Side-chain swaps in a nanobody against an ArsR family regulator

The target was a bacterial DNA-binding transcriptional regulator of the ArsR family. Its site consisted of helical surfaces and adjoining loops, with hydrophobic and charged residues close together.

Target sequence: MTGTDISIVFAALADPTRLALIETLSDGESRSIVVLSQNGSITRQAVTKHLSVLEQARLVERERVGRESRFRLHPAPLVDARAYLATVSSQWDDALQRLRRFVED

Starting nanobody (VHH) sequence: EVQLLESGGGEVQPGGSLRLSCAASGFTFSSYAMSWYRQAPGKQREWVSHILTSGWTLYAESVKGRFTISRDNAKNTLYLQMSSLRAEDTAVYYCARRGILFLRSEDVWGQGTLVTVKP

In silico complex, binder last:
């Protein structure tokens, strides 16, 4: 794991609003800030800041469509994050298997 | 097997209301975002609304303020309350569990329910 790539991804995901934005975009469709800001408990300005954080982590891509900016999920960093967690989980499984064999013998 | 079964479509006058239901089975309903889409004759299927696992709701601009998406996780049922209906809302409405891009999962669609708003 490069410290800048994967740690930046996990830091970007460590927020309930950013997780909801990722979930919204997980079908691969691009959506405007107006649509993404429909939750009345969060201002458009706050959504814009959250999208900036996701963009810096390369989790979303901004595109201009007419007079609007739209955002689309870039899945590669999530695939990388999933792979990182799978590696850690696999190491844990190996350790548990060694412990299980020790106890059974 | 994963199944989505829509109901509640019908004919209505302009300004009227309808409530669509979608019964889900074969998966852990509460763990998935759910959506409504619609397809008018001769047009491509278009997104209408999402409801996220967090409870967040989102709407296409054309329906915001007139349609309300909701879910009942205990009944495995998705709803769309439609009000102030217009002729342009005439379409087959589909319940969907869209595939998640980074998990390579498949889309699941219902067979649709027809909503007709008569002039």
């Amino acid at each position: 794991m490069t410290g800048t790539d994967i740690s930046i991804v996990f830091a970007a995901l460590a927020d309930p609003t950013r997780l909801a934005l990722i979930e919204t975009l997980s079908d691969g469709e691009s959506r405007s800030i107006v649509v993404l800001s429909q939750n009345g408990s969060i201002t458009r300005q706050a959504v814009t800041k959250h999208l900036s954080v996701l963009e810096q982590a390369r989790l979303v891509e901004r595109e201009r469509v007419g007079r609007e900016s739209r955002f689309r999920l870039h899945p590669a960093p999530l695939v990388d994050a999933r792979a990182y967690l799978a590696t850690v989980s696999s190491q844990w499984d190996d350790a548990l298997q060694r412990l299980r064999r020790f106890v059974e013998d | 097997e994963v199944q989505l079964l829509e109901s509640g479509g019908g004919e209505v006058q302009p300004g009227g209301s309808l409530r669509l239901s979608c019964a889900a089975s074969g998966f852990t309903f509460s763990s998935y975002a759910m959506s409504w889409y619609r397809q008018a004759p001769g047009k491509q299927r278009e997104w209408v609304s999402h409801i996220l696992t967090s409870g967040w709701t989102l709407y296409a601009e054309s329906v915001k303020g007139r349609f309300t998406i909701s879910r009942d996780n205990a009944k495995n049922t998705l709803y769309l309350q439609m009000s102030s209906l217009r002729a342009e809302d005439t379409a087959v409405y589909y319940c969907a569990r869209r595939g998640i891009l980074f998990l390579r999962s498949e889309d699941v669609w219902g067979q649709g329910t027809l909503v007709t708003v008569k002039p």

All structures and binding effects described here were computed, and none was measured. Residues are numbered sequentially along each chain, not by an antibody scheme.

At the start, the binder's CDR2 lay against the target's helices around E23, T24 and V35. CDR3 reached the target's S26, D27 and E29 loop and the nearby L73 and L78. Each variant was made from the running best and compared with it.

1. L58H and Y59D, both in CDR2, greatly reduced predicted binding. L58 had rested on the target's T24 and V35, and the backbone of Y59 had hydrogen-bonded to its Q38. The variant could not be placed reliably on the target. A polar histidine may have suited the leucine's patch poorly, but the new charge at 59 could also have mattered.

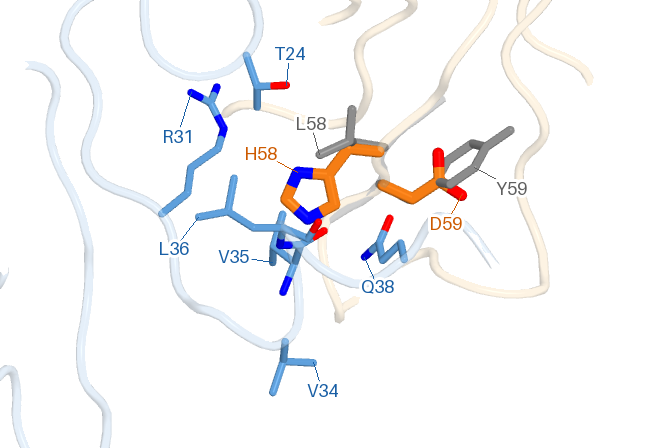
L58H and Y59D are overlaid on the earlier complex near target T24, V35 and Q38, with old side chains gray, new ones orange and target residues blue. The close-ups each come from a single predicted structure, whose polar contacts are dashed; the description keeps to bonds found in a majority of the models.

2. The CDR2 swaps T53K and Y59F improved predicted binding, and both were carried forward. K53 gave up the threonine's hydrogen bonds to target E23, while F59 kept the backbone bond to Q38. Elsewhere, binder Y37, W47 and H50 gained contacts with target E29, R31 and D27 respectively, as contacts with A20 and I42 disappeared. A shift toward the loop may have outweighed the losses.

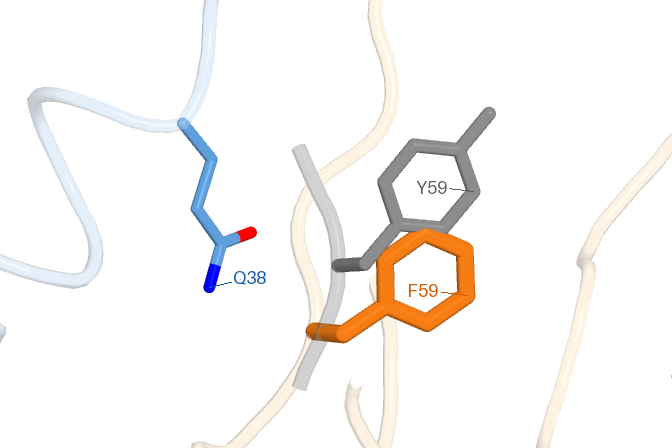
Y59F is shown beside target Q38.

3. For L52F with F59T in CDR2, the predicted effect was strongly negative. L52 had sat against the target's E23 and T24, and F59 had bonded to its Q38. No dependable complex emerged. Phenylalanine may have been too bulky at 52, although its effect could not be separated from the threonine's.

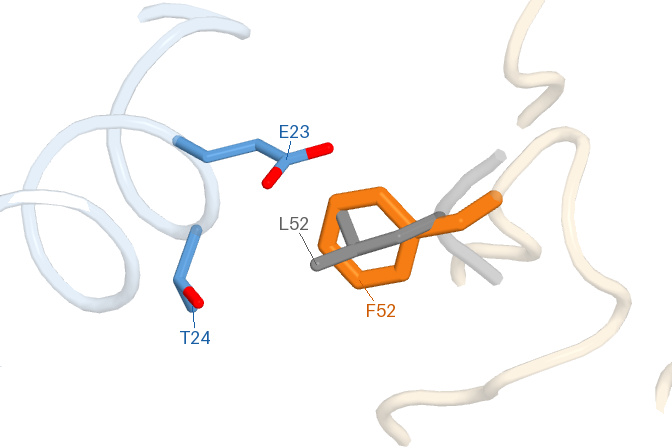
L52F appears with target E23 and T24.

4. L58N, paired with F59T, was expected to hurt badly. L58 had touched target T24, R31 and V35, next to the bond between binder F59 and target Q38, and the variant's placement was uncertain. Asparagine is close to leucine in size but polar, so it may have covered V35 poorly. F59T, shared with the previous variant, was also suspect.

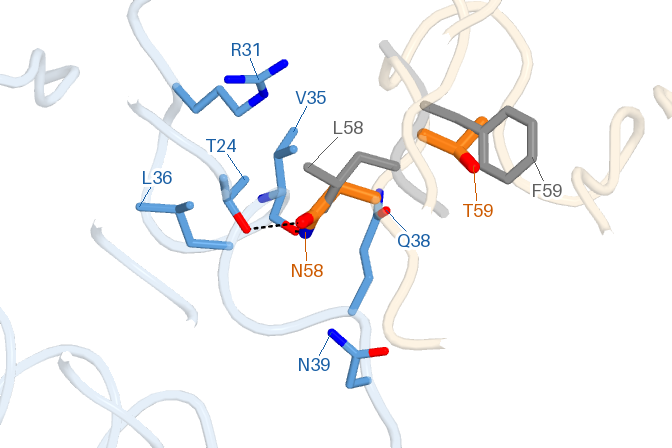
L58N and F59T are drawn near target T24, R31, V35 and Q38.

5. Combining W56N in CDR2 with R98H in CDR3 sharply reduced predicted binding. W56 had lain against target A20 and N39, while R98 had contacted D27 and formed a salt bridge with E29. No convincing arrangement replaced these contacts. Losing either the broad ring or the long, positively charged side chain could have been responsible.

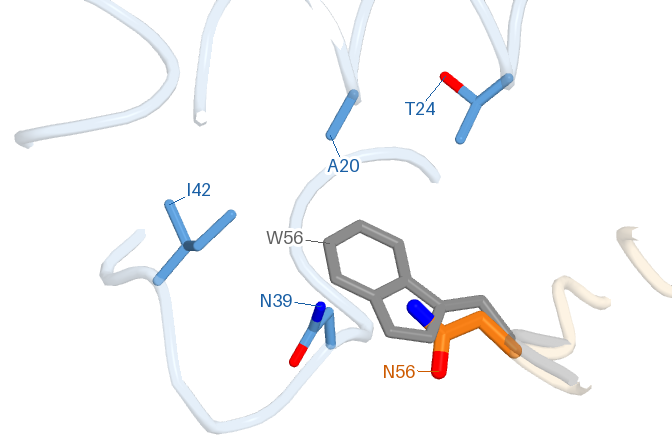
W56N is superimposed on the earlier complex by target A20, T24, N39 and I42.

6. The predicted effect of F59L in CDR2 and R104D in CDR3 was negative. L59 preserved the backbone bond to target Q38, but D104 lost the arginine's hydrogen bond to the backbone of target D27 and found no lasting partner. Binder Y37 and H50 also lost their loop contacts, although F102 and L103 gained others. The acidic loop may have repelled the aspartate.

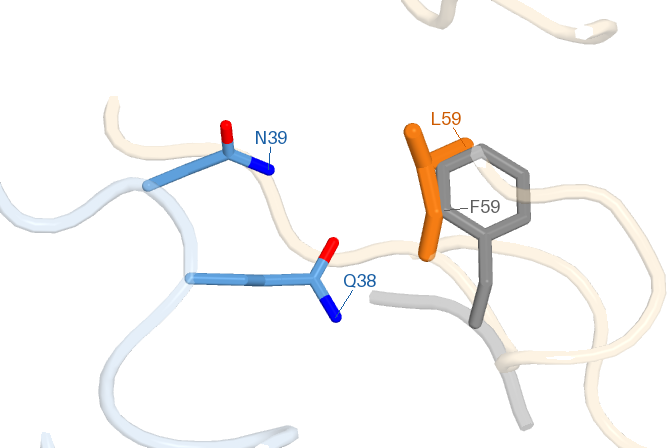
F59L is shown with target Q38 and N39.

7. L58E in CDR2 and L101I in CDR3 together reduced predicted binding. E58 still met target T24 and V35 but no longer R31. Whereas L101 had touched target P75, I101 lay along S26, D27, G28 and L73 and made a backbone-to-backbone bond with S26. The cost of placing a charge against V35 plausibly exceeded any benefit from that closer fit.

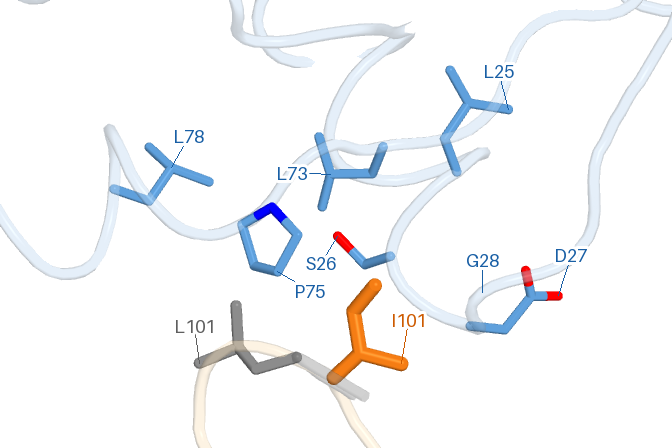
L101I appears among target S26, D27, G28, L73 and P75.

8. R98Y, alone in CDR3, had a large negative predicted effect. The arginine had leaned on target D27 and paired with E29, and with tyrosine the binder had no well-defined position. This single swap showed the importance of R98, probably because a neutral ring cannot replace a flexible positive side chain beside an acidic loop.

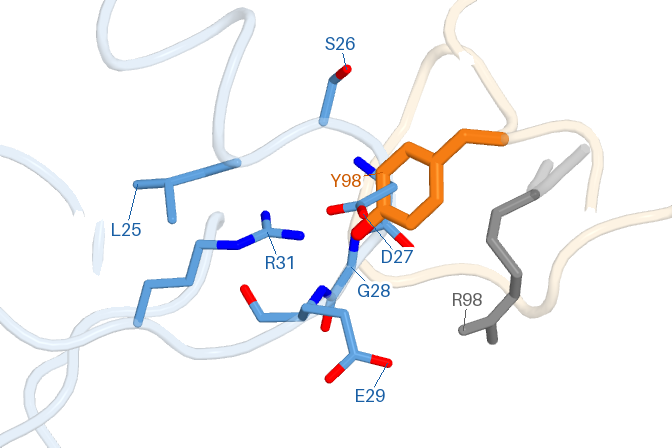
R98Y is overlaid on the earlier complex near target D27, E29 and R31.

9. H50Y and F59S in CDR2 were expected to hurt severely. H50 had touched target D27 and F59 had bonded to Q38, but the new contacts could not be established. The larger tyrosine may have crowded the interface, or serine may have supported the binder's local structure less well.

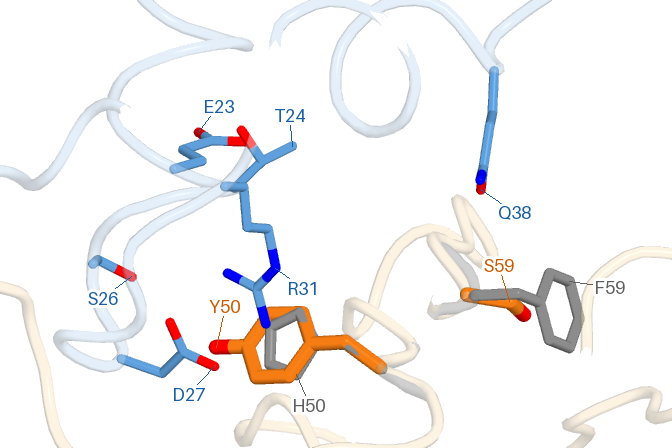
H50Y and F59S are laid over the earlier complex beside target E23, T24, D27 and Q38.

10. With L101G alone in CDR3, predicted binding was reduced. The leucine's contact with target P75 vanished, and glycine only grazed S26 and L73. Binder F102 also lost its contact with target R72. A side chain at 101 probably helped by filling space, restraining the loop, or both.

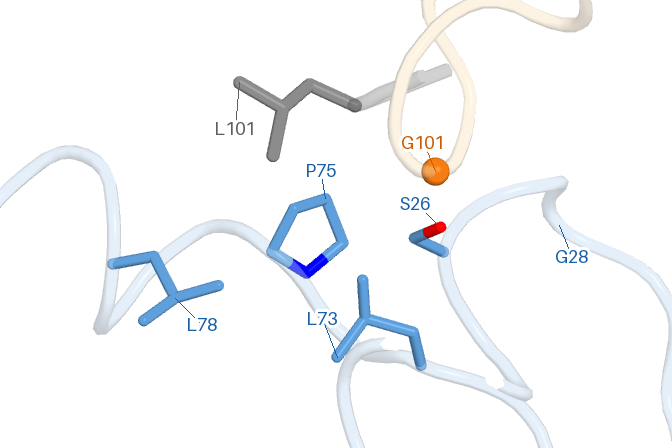
L101G is drawn with target S26, L73 and P75.

11. K53T in CDR2 with L101I in CDR3 was expected to help, and this variant became the running best. Where lysine had lacked a stable partner, threonine restored backbone and side-chain hydrogen bonds to target E23. I101 kept the contact with target P75, added S26, D27, G28 and L73, and bonded to the S26 backbone. Binder H50 gained hydrogen bonds to target D27 and R31. Either swap could have supplied the gain.

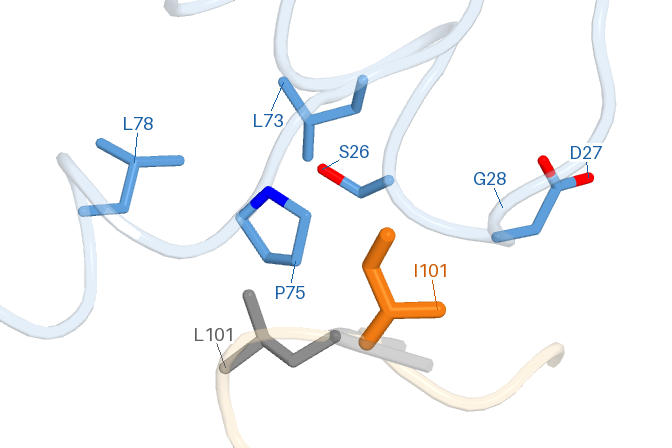
L101I is shown against target S26, D27, G28, L73 and P75.

12. Predicted binding was greatly reduced by W56M in CDR2 with I101L in CDR3. W56 had spanned target T17, A20, L21, N39 and I42, and I101 had lined the S26 loop. The variant yielded no trustworthy complex. Since earlier running bests had tolerated L101, the likelier cause was that slender methionine could not cover the tryptophan's patch.

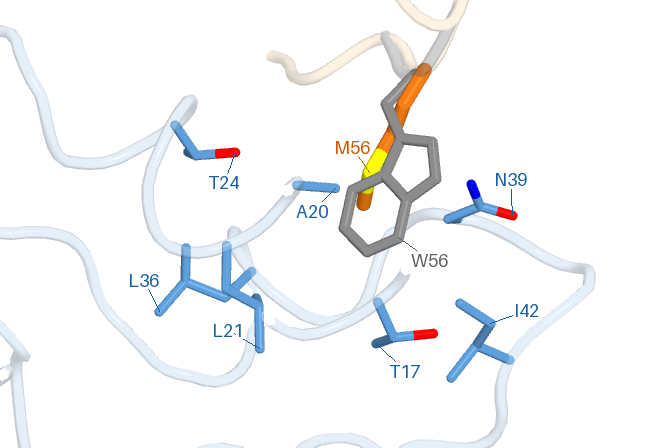
W56M is superimposed on the earlier complex among target T17, A20, L21, N39 and I42.

13. The single CDR2 swap L52T had a positive predicted effect and was carried forward. T52 kept the leucine's contacts with target E23 and T24 but not A20. Binder S35 gained a hydrogen bond to target D27, and framework Y37 and W47 met target E29, although some bonds were lost, including that from I101 to target S26. A smaller, more polar residue may have fitted better beside E23.

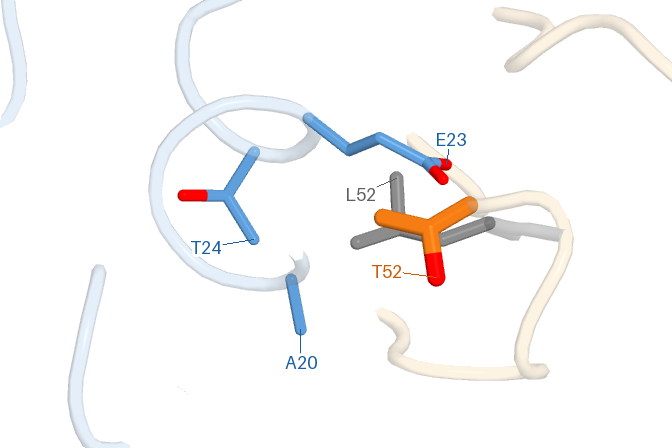
L52T appears beside target A20, E23 and T24.

14. F59Q in CDR2 and F102L in CDR3 left predicted binding essentially unchanged, and neither was kept. Q59 retained the backbone bond to target Q38, while L102 lost the phenylalanine's contact with target L78. Neither ring seemed essential, unless opposing effects had cancelled.

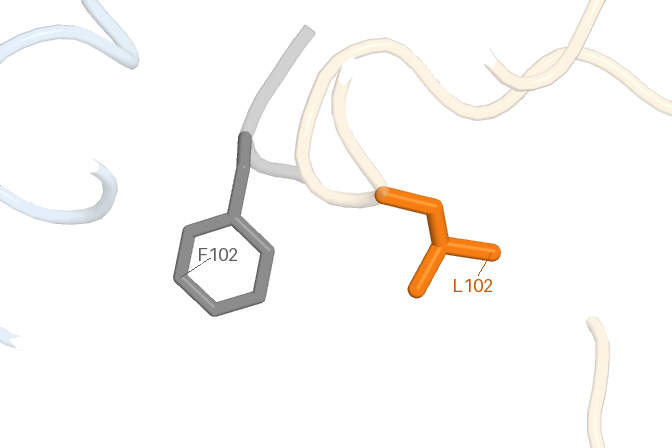
F102L is shown with the old binder laid onto the new complex and no target residue near enough to draw.

15. T53R and L58E in CDR2 gave a strongly negative predicted effect. T53 had hydrogen-bonded to target E23, and L58 had nestled against T24, V35 and L36. The variant's binding position was unresolved. Glutamate again seemed a poor match for this largely nonpolar patch, and the long arginine may have added to the damage.

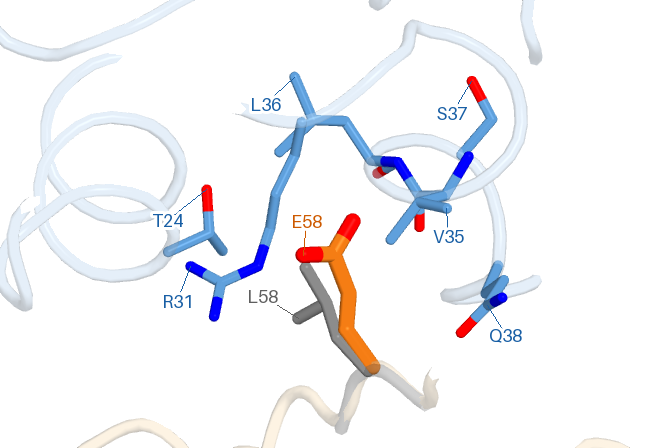
L58E is overlaid on the earlier complex near target T24, R31, V35 and L36.

16. S35Y in CDR1 with I101Y in CDR3 reduced predicted binding by a wide margin. Y35, like serine, hydrogen-bonded to target D27. I101 had touched target L73 and L78, whereas Y101 bonded to the S26 and L73 backbones and contacted D27, G28 and P75. Binder Y37 and W47 lost their hold on target E29, perhaps displaced by the added bulk, but the contacts did not explain so large a drop.

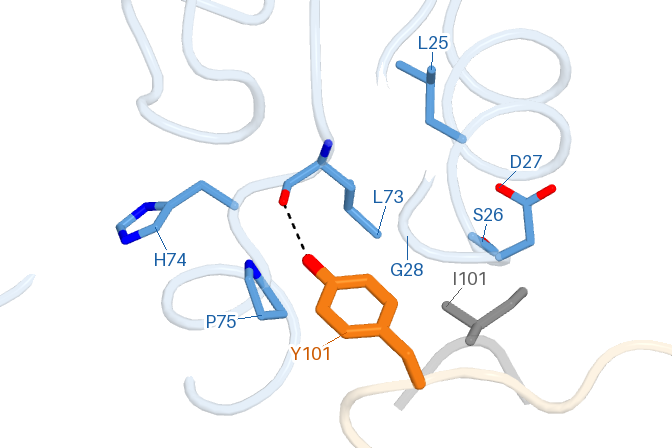
I101Y is drawn near target S26, D27, L73 and P75, with the old binder laid onto the new complex.

The overall best was variant 13, which differed from the start by L52T, Y59F and L101I. Its predicted binding was much improved over the start, and its interface was modelled with moderate confidence.

Final sequence: EVQLLESGGGEVQPGGSLRLSCAASGFTFSSYAMSWYRQAPGKQREWVSHITTSGWTLFAESVKGRFTISRDNAKNTLYLQMSSLRAEDTAVYYCARRGIIFLRSEDVWGQGTLVTVKP

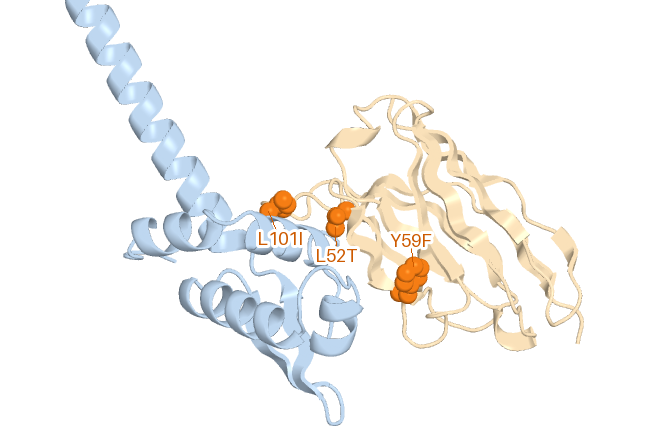
The whole final complex is shown with the target pale blue, the binder pale orange and the side chains that differ from the start as orange spheres.

Against the target's helices, the predictions favored a broad aromatic residue at binder position 56 and a hydrophobic leucine at 58, though both inferences came from paired swaps. Beside target E23 they favored a small threonine at 52, accompanied by a hydrogen-bonding threonine at 53. The acidic D27 and E29 loop was best met by the binder's positive R98, supported by S35, Y37, W47 and H50, while position 101 suited a medium aliphatic side chain such as isoleucine. Position 59 bonded through its backbone and accepted several side chains, but short polar ones appeared only in much poorer variants. The predictions argued against replacing R98 or stripping 101 to glycine and, less directly, against shrinking W56, putting polar residues at 58 or an acid at 104, and adding larger rings at 35, 50, 52 or 101.